# Side-chain substitutions in a nanobody directed at a fungal cupin domain

Target, a cupin type-2 domain-containing protein from Leotiomyceta: MSTTNPLPALKRYITTHSPTGKAIFSTSLPEDNTFNAGRGNVSDAYATQGFPPDLNSDQDIDVYKSILSNPTGIAVPNGSVLRFVDVSPAAFIPLHRTVSLDYGIVISGEVELILDSGESRLLKPGDLAIQRGTMHAWKNGSETEWARMVFVVTDCKPITVNGATLAEDLRSFQAGLASE

Starting nanobody (the binder): EVQLVESGGGLVQPGGSLRLSCAASGFTFSNYIMAWFRQAPGKEREGVSGILNIDGTTYYADSVKGRFTISSDNAKNTVYLQMNSLRPEDTAVYYCARQQYTWYFTLLRDFYDYWGKGTLVTVSS

The two are predicted to dock like this:
């Protein structure tokens, strides 16, 4: 049976400056149903490239529009992504690693964060995970309730442990598959 | 107004063959990853096969590798699943789906944002 994501659509308010320097709301992007009108499970609500980002002439908004039109990966090189992730009942997102510093916060529902060491924590609404390029999995243990998380994903320098570089590793997303 | 419409399901004997089609509209077909999923009665929906429409790279679940072939025709905005050597355990509703992200293939169902209504395949003697 198909399960439609029942969580509410996201609202996104972006500020900018008037020609006289007053703070106003930008109209260059829609505020309602910013990603697939709530149909998708992952929404990239903003992104930047460069640090510190250049906000002059709304050029950061233009960079985000470009990233949204041509997504290139989970992390933006030399940049950041604000990402919402909805996790369906009983879903398991298997062990993976991105080369990034991630601030993850549970908005609703509960999710288990599982590390490749076997350690895990159950995160409740308001709990946060600071992930420092670590191999991890997410599990929604509820058979009926969806969970929502928000992440800020920032690029980071390569991580080396005991002479080995801990590179991006998304291969588990293809476990049990054969490429042809 | 993304739409995915499956066809080609039916009743077939074990060892037989069927070809499923998925007609897609409402998006730039060649830019997306498409996949077939299936759901047997009382079971979770599972990934079967996927294709990167841009270059034709294909992926298969272990349970169907060697028996099923996915293909796409960018001129017709259509994805196909050729199913050979069918077994009773292949009985399921087969769904066509579009992956939300275009940079990395996965058969994790939560990464798919549009789904067809499905077409029933029954493998029975």
């Amino acid at each position: 049976m198909s399960t439609t994501n029942p969580l509410p659509a996201l609202k996104r308010y972006i500020t900018t400056h008037s020609p006289t320097g007053k703070a106003i709301f930008s109209t260059s992007l829609p505020e309602d149903n910013t990603f697939n009108a709530g149909r998708g499970n992952v929404s990239d609500a903003y992104a930047t490239q460069g640090f510190p980002p250049d906000l002059n002439s709304d050029q950061d908004i233009d960079v985000y529009k470009s990233i949204l039109s041509n997504p290139t990966g989970i992390a933006v090189p030399n940049g950041s992504v604000l990402r919402f992730v909805d996790v369906s009942p009983a879903a398991f997102i298997p062990l993976h690693r991105t080369v990034s510093l991630d601030y993850g916060i549970v908005i609703s529902g509960e999710v288990e964060l599982i590390l490749d060491s076997g350690e895990s924590r159950l995160l409740k609404p308001g709990d946060l995970a600071i992930q420092r390029g670590t191999m991890h999995a997410w599990k929604n243990g509820s058979e009926t309730e969806w969970a929502r998380m928000v992440f800020v994903v920032t690029d980071c320098k390569p991580i080396t442990v005991n002479g080995a570089t801990l590179a991006e590793d998304l291969r588990s997303f293809q476990a049990g598959l054969a490429s042809e | 107004e993304v739409q995915l419409v499956e066809s080609g399901g039916g009743l077939v004997q074990p060892g037989g063959s069927l070809r499923l089609s998925c007609a897609a509209s409402g998006f730039t077909f060649s830019n997306y990853i498409m996949a077939w999923f299936r759901q047997a009665p009382g079971k979770e929906r599972e990934g079967v096969s996927g294709i990167l429409n841009i270059d034709g790279t294909t992926y298969y679940a272990d349970s169907v590798k060697g028996r099923f072939t996915i293909s796409s025709d960018n001129a017709k905005n259509t994805v196909y699943l050729q199913m050979n050597s069918l077994r009773p355990e292949d009985t399921a509703v087969y769904y066509c789906a579009r992956q939300q992200y275009t940079w990395y293939f996965t058969l994790l169902r939560d990464f798919y944002d549009y789904w067809g209504k499905g077409t029933l395949v029954t493998v029975s003697s």

The site comprised target loop residues around Arg39 and Pro94, strand residues Val42 and Asp44, and a C-terminal stretch running from Leu170 through helical Phe173 to Glu180. The binder met it mainly through CDR3, with additional CDR2 and framework contacts. Numbering is sequential along each chain and follows no antibody scheme.

All structures and outcomes here were computed, and none was measured. Each trial was compared with the best design so far, called the working design.

## 1. Y59N, Y104F and L108N

Combining Y59N in CDR2 with Y104F and L108N in CDR3 lowered predicted affinity. Binder Tyr59 had rested against target Ser179, Leu108 against Pro94 and Phe173, and Tyr104 had hydrogen-bonded to the Leu170 backbone. The variant could not be placed reliably. Losing that bond or putting polar asparagine against nonpolar rings may have hurt, but the effects were not separated.

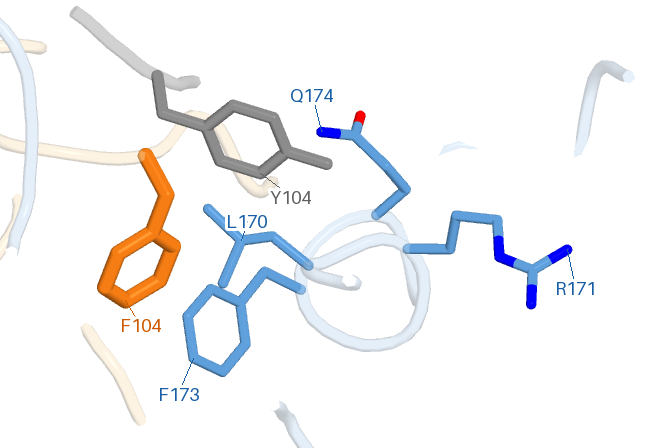
Y104F beside target Leu170, Phe173 and Gln174, with the old side chain gray, the new one orange and target residues blue. Here and below, any dashes link polar atoms that lie close in one sampled model; the description keeps to bonds found in a majority of the models.

## 2. T106R

With T106R in CDR3, the modelled interaction became weaker. Binder Thr106 had both packed against target Phe173 and hydrogen-bonded to its backbone. No dependable pose emerged with arginine, whose long, charged side chain probably could not reproduce that short-range fit.

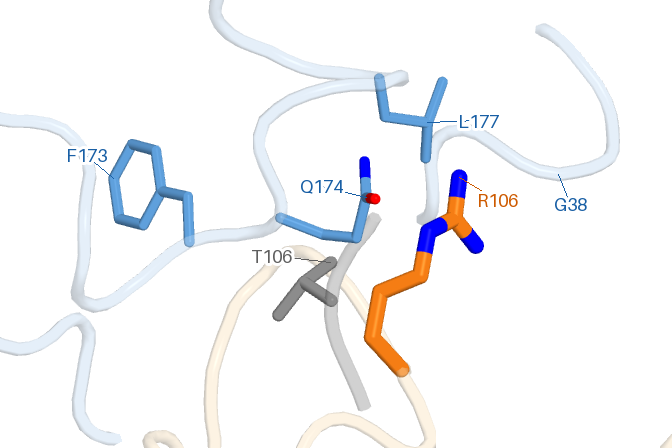
T106R near target Phe173, Gln174 and Leu177.

## 3. T57N, Y104F and T106D

T57N in CDR2, together with Y104F and T106D, gave lower predicted affinity and an uncertain pose. Binder Thr57 had only grazed target Ser179, whereas Tyr104 and Thr106 had bonded to the backbone of Leu170 and Phe173, respectively. Removing their hydroxyls and placing a charge beside Phe173 were plausible costs.

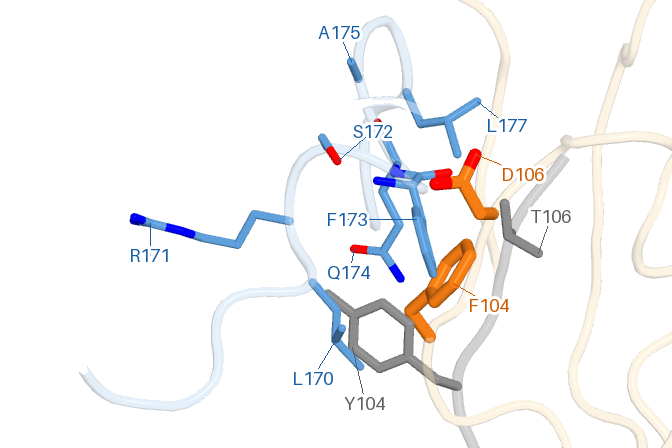
Y104F and T106D, overlaid on the working design's pose, near target Leu170, Phe173 and Gln174.

## 4. F111L

The CDR3 substitution F111L weakened the modelled interaction. Binder Phe111 had lain against target Phe173, and the leucine variant had no reliable placement. Leucine is also hydrophobic, so the size or flat shape of the ring probably mattered.

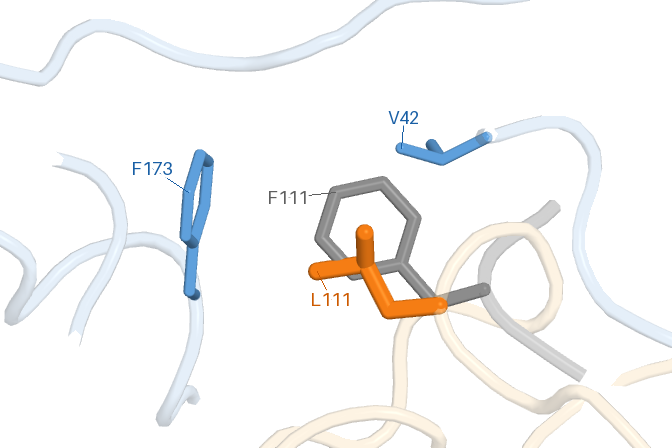
F111L with target Val42 and Phe173.

## 5. Y101L, Y104P and D110Q

After Y101L, Y104P and D110Q, all in CDR3, predicted affinity was much higher, and this variant became the working design. Binder Tyr101 had contacted target Val42 and Asp44; Leu101 packed against Pro71 instead. Pro104 kept the packing on Leu170 and Phe173 without tyrosine's hydrogen bond. Gln110 bonded to the Phe92 backbone, replacing the bonds of Asp110 to Asn41 and Ser88.

The pose shifted: binder Trp103 left target Pro71 and Gly73 for Ile93, Thr102 reached Val42 and Arg83, and Asp62 lost its backbone bond to Gly176. Better nonpolar packing and a proline-stiffened loop may have helped, although no single substitution could be credited.

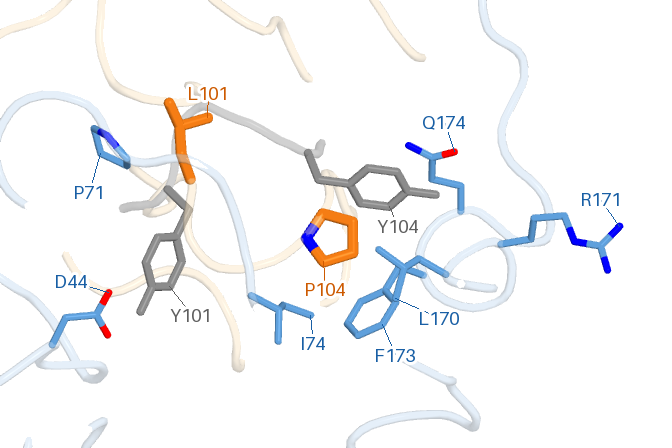
Y101L and Y104P among target Asp44, Pro71, Leu170 and Phe173.

## 6. T102R, L107A and Y114F

The CDR3 set T102R, L107A and Y114F made the modelled interaction weaker. Binder Arg102 formed a salt bridge with target Asp44 but gave up threonine's packing on Val42 and Arg83. Ala107 still touched Leu177, with less side chain to offer, and Phe114 lost tyrosine's contact with Gly38. The new charge pair apparently did not compensate.

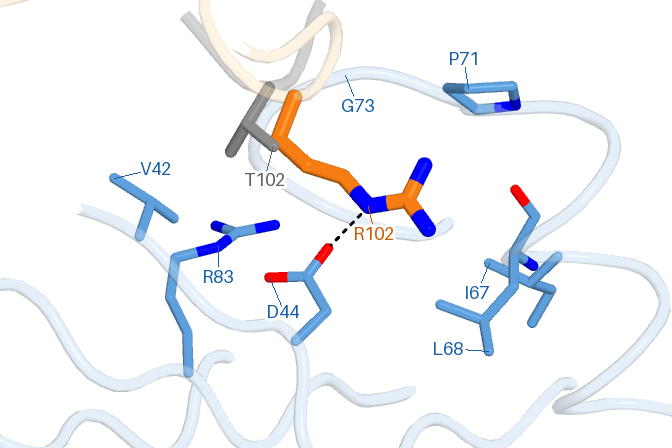
T102R near target Val42, Asp44 and Arg83.

## 7. L101Y and F111Y

Predicted affinity fell sharply with L101Y and F111Y, and the pose became uncertain. Binder Leu101 had touched target Pro71, while Phe111 had nestled among Ile93, Pro94 and Phe173. A hydroxyl may be hard to bury in that nonpolar cluster, though the restored Tyr101 could also have contributed.

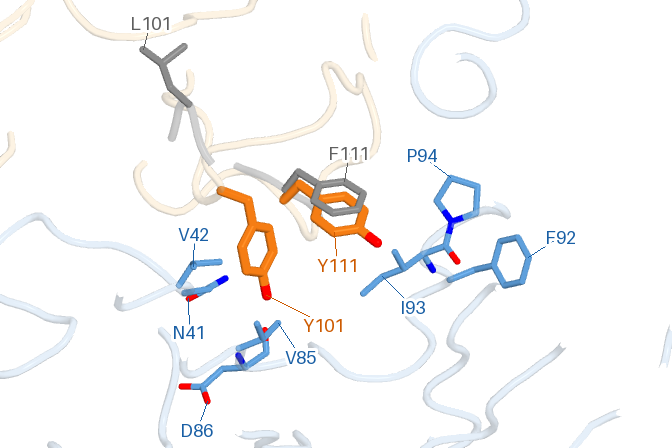
L101Y and F111Y, overlaid on the working design's pose, with target Val42, Ile93 and Pro94.

## 8. L107I and F111I

Pairing L107I with F111I left the modelled interaction much weaker, with no trustworthy pose. Binder Leu107 had packed against target Leu177, and Phe111 against the cluster around Pro94. As in trial 4, an aliphatic residue may have substituted poorly for the ring, but Ile107 was not tested separately.

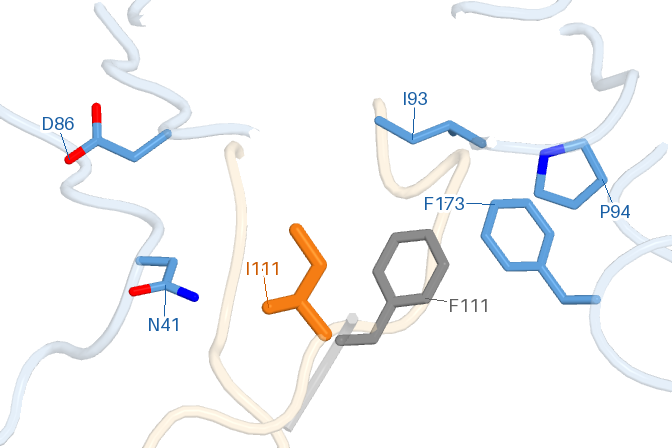
F111I, overlaid on the working design's pose, beside target Ile93, Pro94 and Phe173.

## 9. P104F

P104F left predicted affinity essentially unchanged, and proline was retained. Binder Phe104 kept the contacts with target Leu170 and Phe173 and added Gln174. The pose shifted, returning Asp62 to target Gly176 and Trp103 to Pro71, while Thr102 left Val42 and Arg83 and Trp103 left Ile93. These exchanges seemed to cancel.

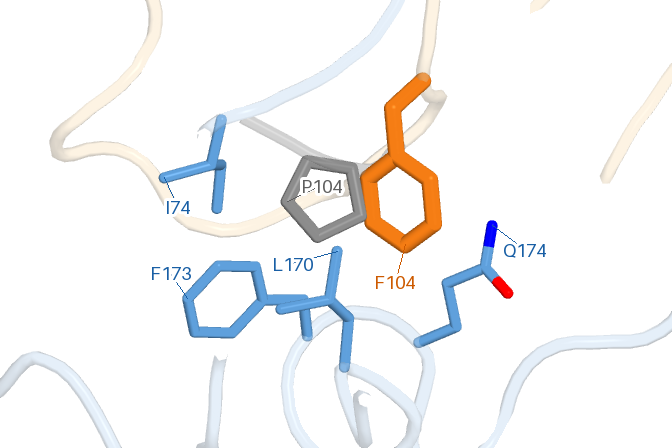
P104F against target Leu170, Phe173 and Gln174.

## 10. G26F and L107F

G26F in CDR1 and L107F in CDR3 strengthened the modelled interaction, and both were carried forward. Binder Phe26 brushed target Ala37 and Gly38, where glycine had made no lasting contact. Phe107 lay against Leu177, as leucine had, while Tyr59 lost Ser179. The broader ring may have covered Leu177 better, but the contacts did not settle which substitution helped.

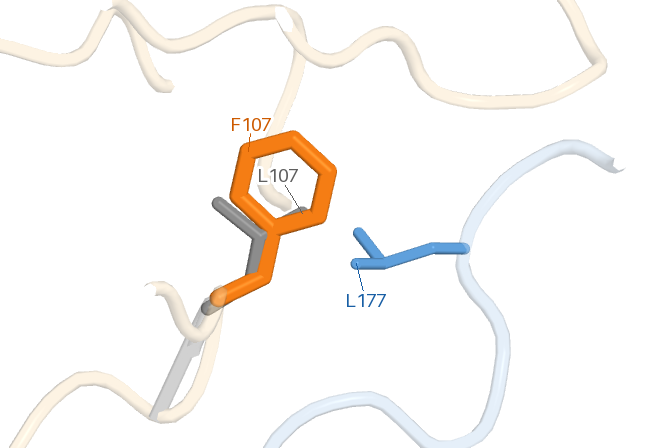
L107F beside target Leu177.

## 11. F105I

Predicted affinity rose with the CDR3 substitution F105I, which joined the working design. Binder Ile105 packed against target Leu177, like its predecessor. Nearby, Phe107 gained contact with target Gly176, while Gln110 lost Ala91. The smaller, branched side chain may have let the neighboring ring settle closer.

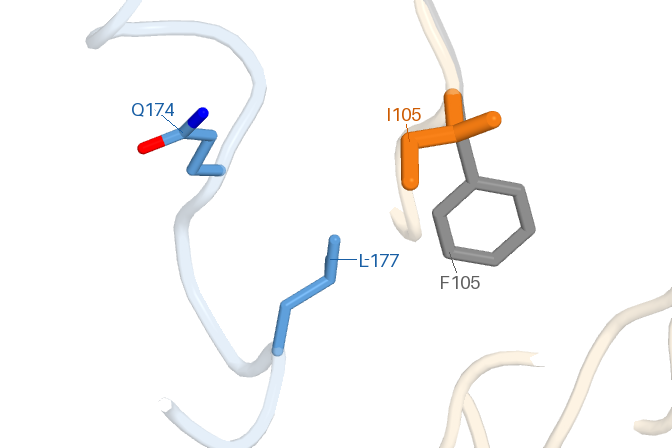
F105I with target Gln174 and Leu177.

## 12. Y32F, F107Y and Q110E

Y32F in CDR1, combined with F107Y and Q110E, greatly weakened the modelled interaction. Binder Phe32 only skimmed target Leu68, and Tyr107 preserved the packing on Gly176 and Leu177. Glu110 contacted Ser88 and Ala91 but lost the bond to the Phe92 backbone, and Asp62 left Ala178. Glutamate lacks glutamine's hydrogen-bond donor, a possible but unisolated cause.

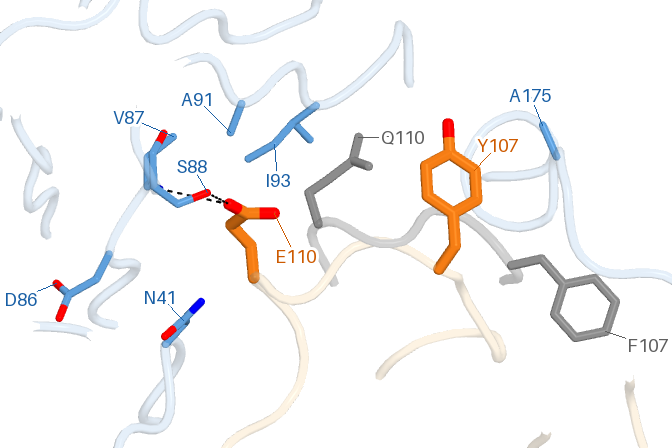
F107Y and Q110E with target Ser88, Ala91 and Ala175.

## 13. D113G and Y114V

Trimming the end of CDR3 with D113G and Y114V lowered predicted affinity. Binder Asp113 had packed against target Gly40, and Tyr114 had covered Gly38 and bonded to the Arg39 backbone. Their replacements made only glancing contact. Binder Gln100 also lost contacts along target Gly40–Val42, and new bonds from Gln110 apparently fell short of making up the difference.

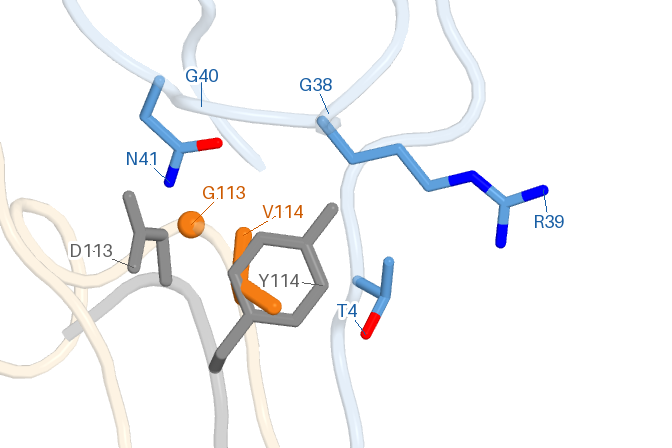
D113G and Y114V along target Gly38, Arg39 and Gly40.

## 14. Y114E

Y114E alone produced a weaker modelled interaction. Binder Glu114 scarcely reached target Arg39 despite their opposite charges, and tyrosine's packing and backbone bond disappeared. Binder Val2 and Gln100 also lost contacts with this loop, suggesting that tyrosine helped hold it in place.

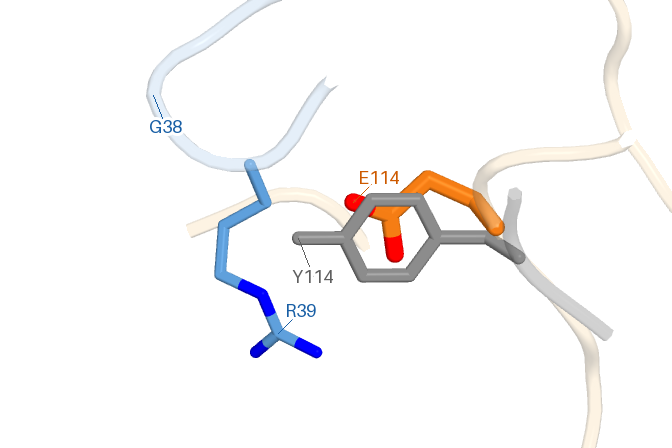
Y114E near target Gly38 and Arg39.

## 15. L101Y and I105F

Restoring the starting residues through L101Y and I105F gave lower predicted affinity. Binder Tyr101 still touched target Pro71, and Phe105 kept Leu177 while adding a backbone bond to Gln174. Phe107, however, lost Gly176. This mirrored trial 11, so the reversal at 105 might suffice to explain the result.

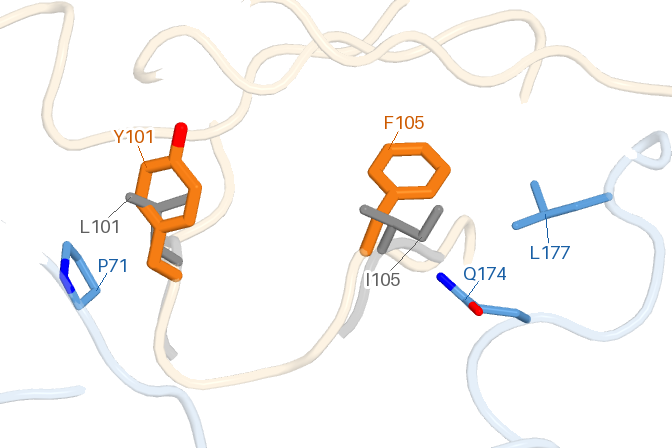
L101Y and I105F with target Pro71, Gln174 and Leu177.

## What the target favored

The best design came from trial 11 and carried G26F, Y101L, Y104P, F105I, L107F and D110Q. Its predicted affinity was much higher than at the start, and its interface was modelled with confidence.

Final sequence: EVQLVESGGGLVQPGGSLRLSCAASFFTFSNYIMAWFRQAPGKEREGVSGILNIDGTTYYADSVKGRFTISSDNAKNTVYLQMNSLRPEDTAVYYCARQQLTWPITFLRQFYDYWGKGTLVTVSS

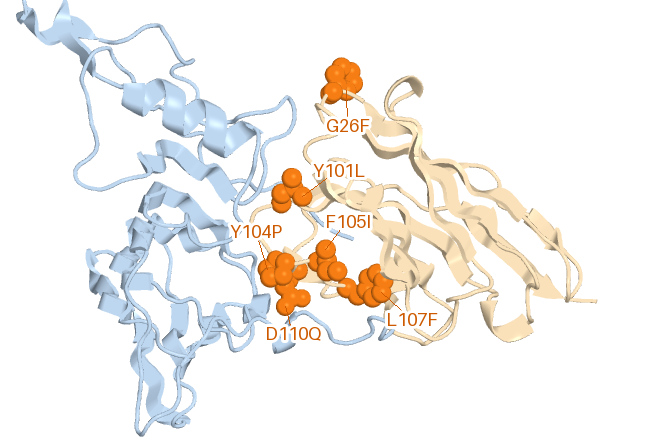
The final complex, with the target pale blue, the binder pale orange and side chains that differ from the start as orange spheres.

The predictions favored a largely nonpolar CDR3 gathered around target Phe173, Ile93, Pro94 and Leu177. At binder position 111 they favored phenylalanine, and at 106 a small threonine able to reach the Phe173 backbone. Against target Leu177, isoleucine suited binder position 105, alongside Phe107. Position 104 accepted proline or phenylalanine in the improved loop. Binder Trp103, never varied, and Leu101 supplied further hydrophobic packing.

The favored polar contacts were mostly to target backbone: binder Gln110 to Phe92, Tyr114 to Arg39, and Gln100 to Asn41 and Val42. The predictions argued against replacing Phe111, shrinking Tyr114, or adding charge at 102, 106, 110 or 114, even near an opposite charge, although several of these changes were tested only in combination.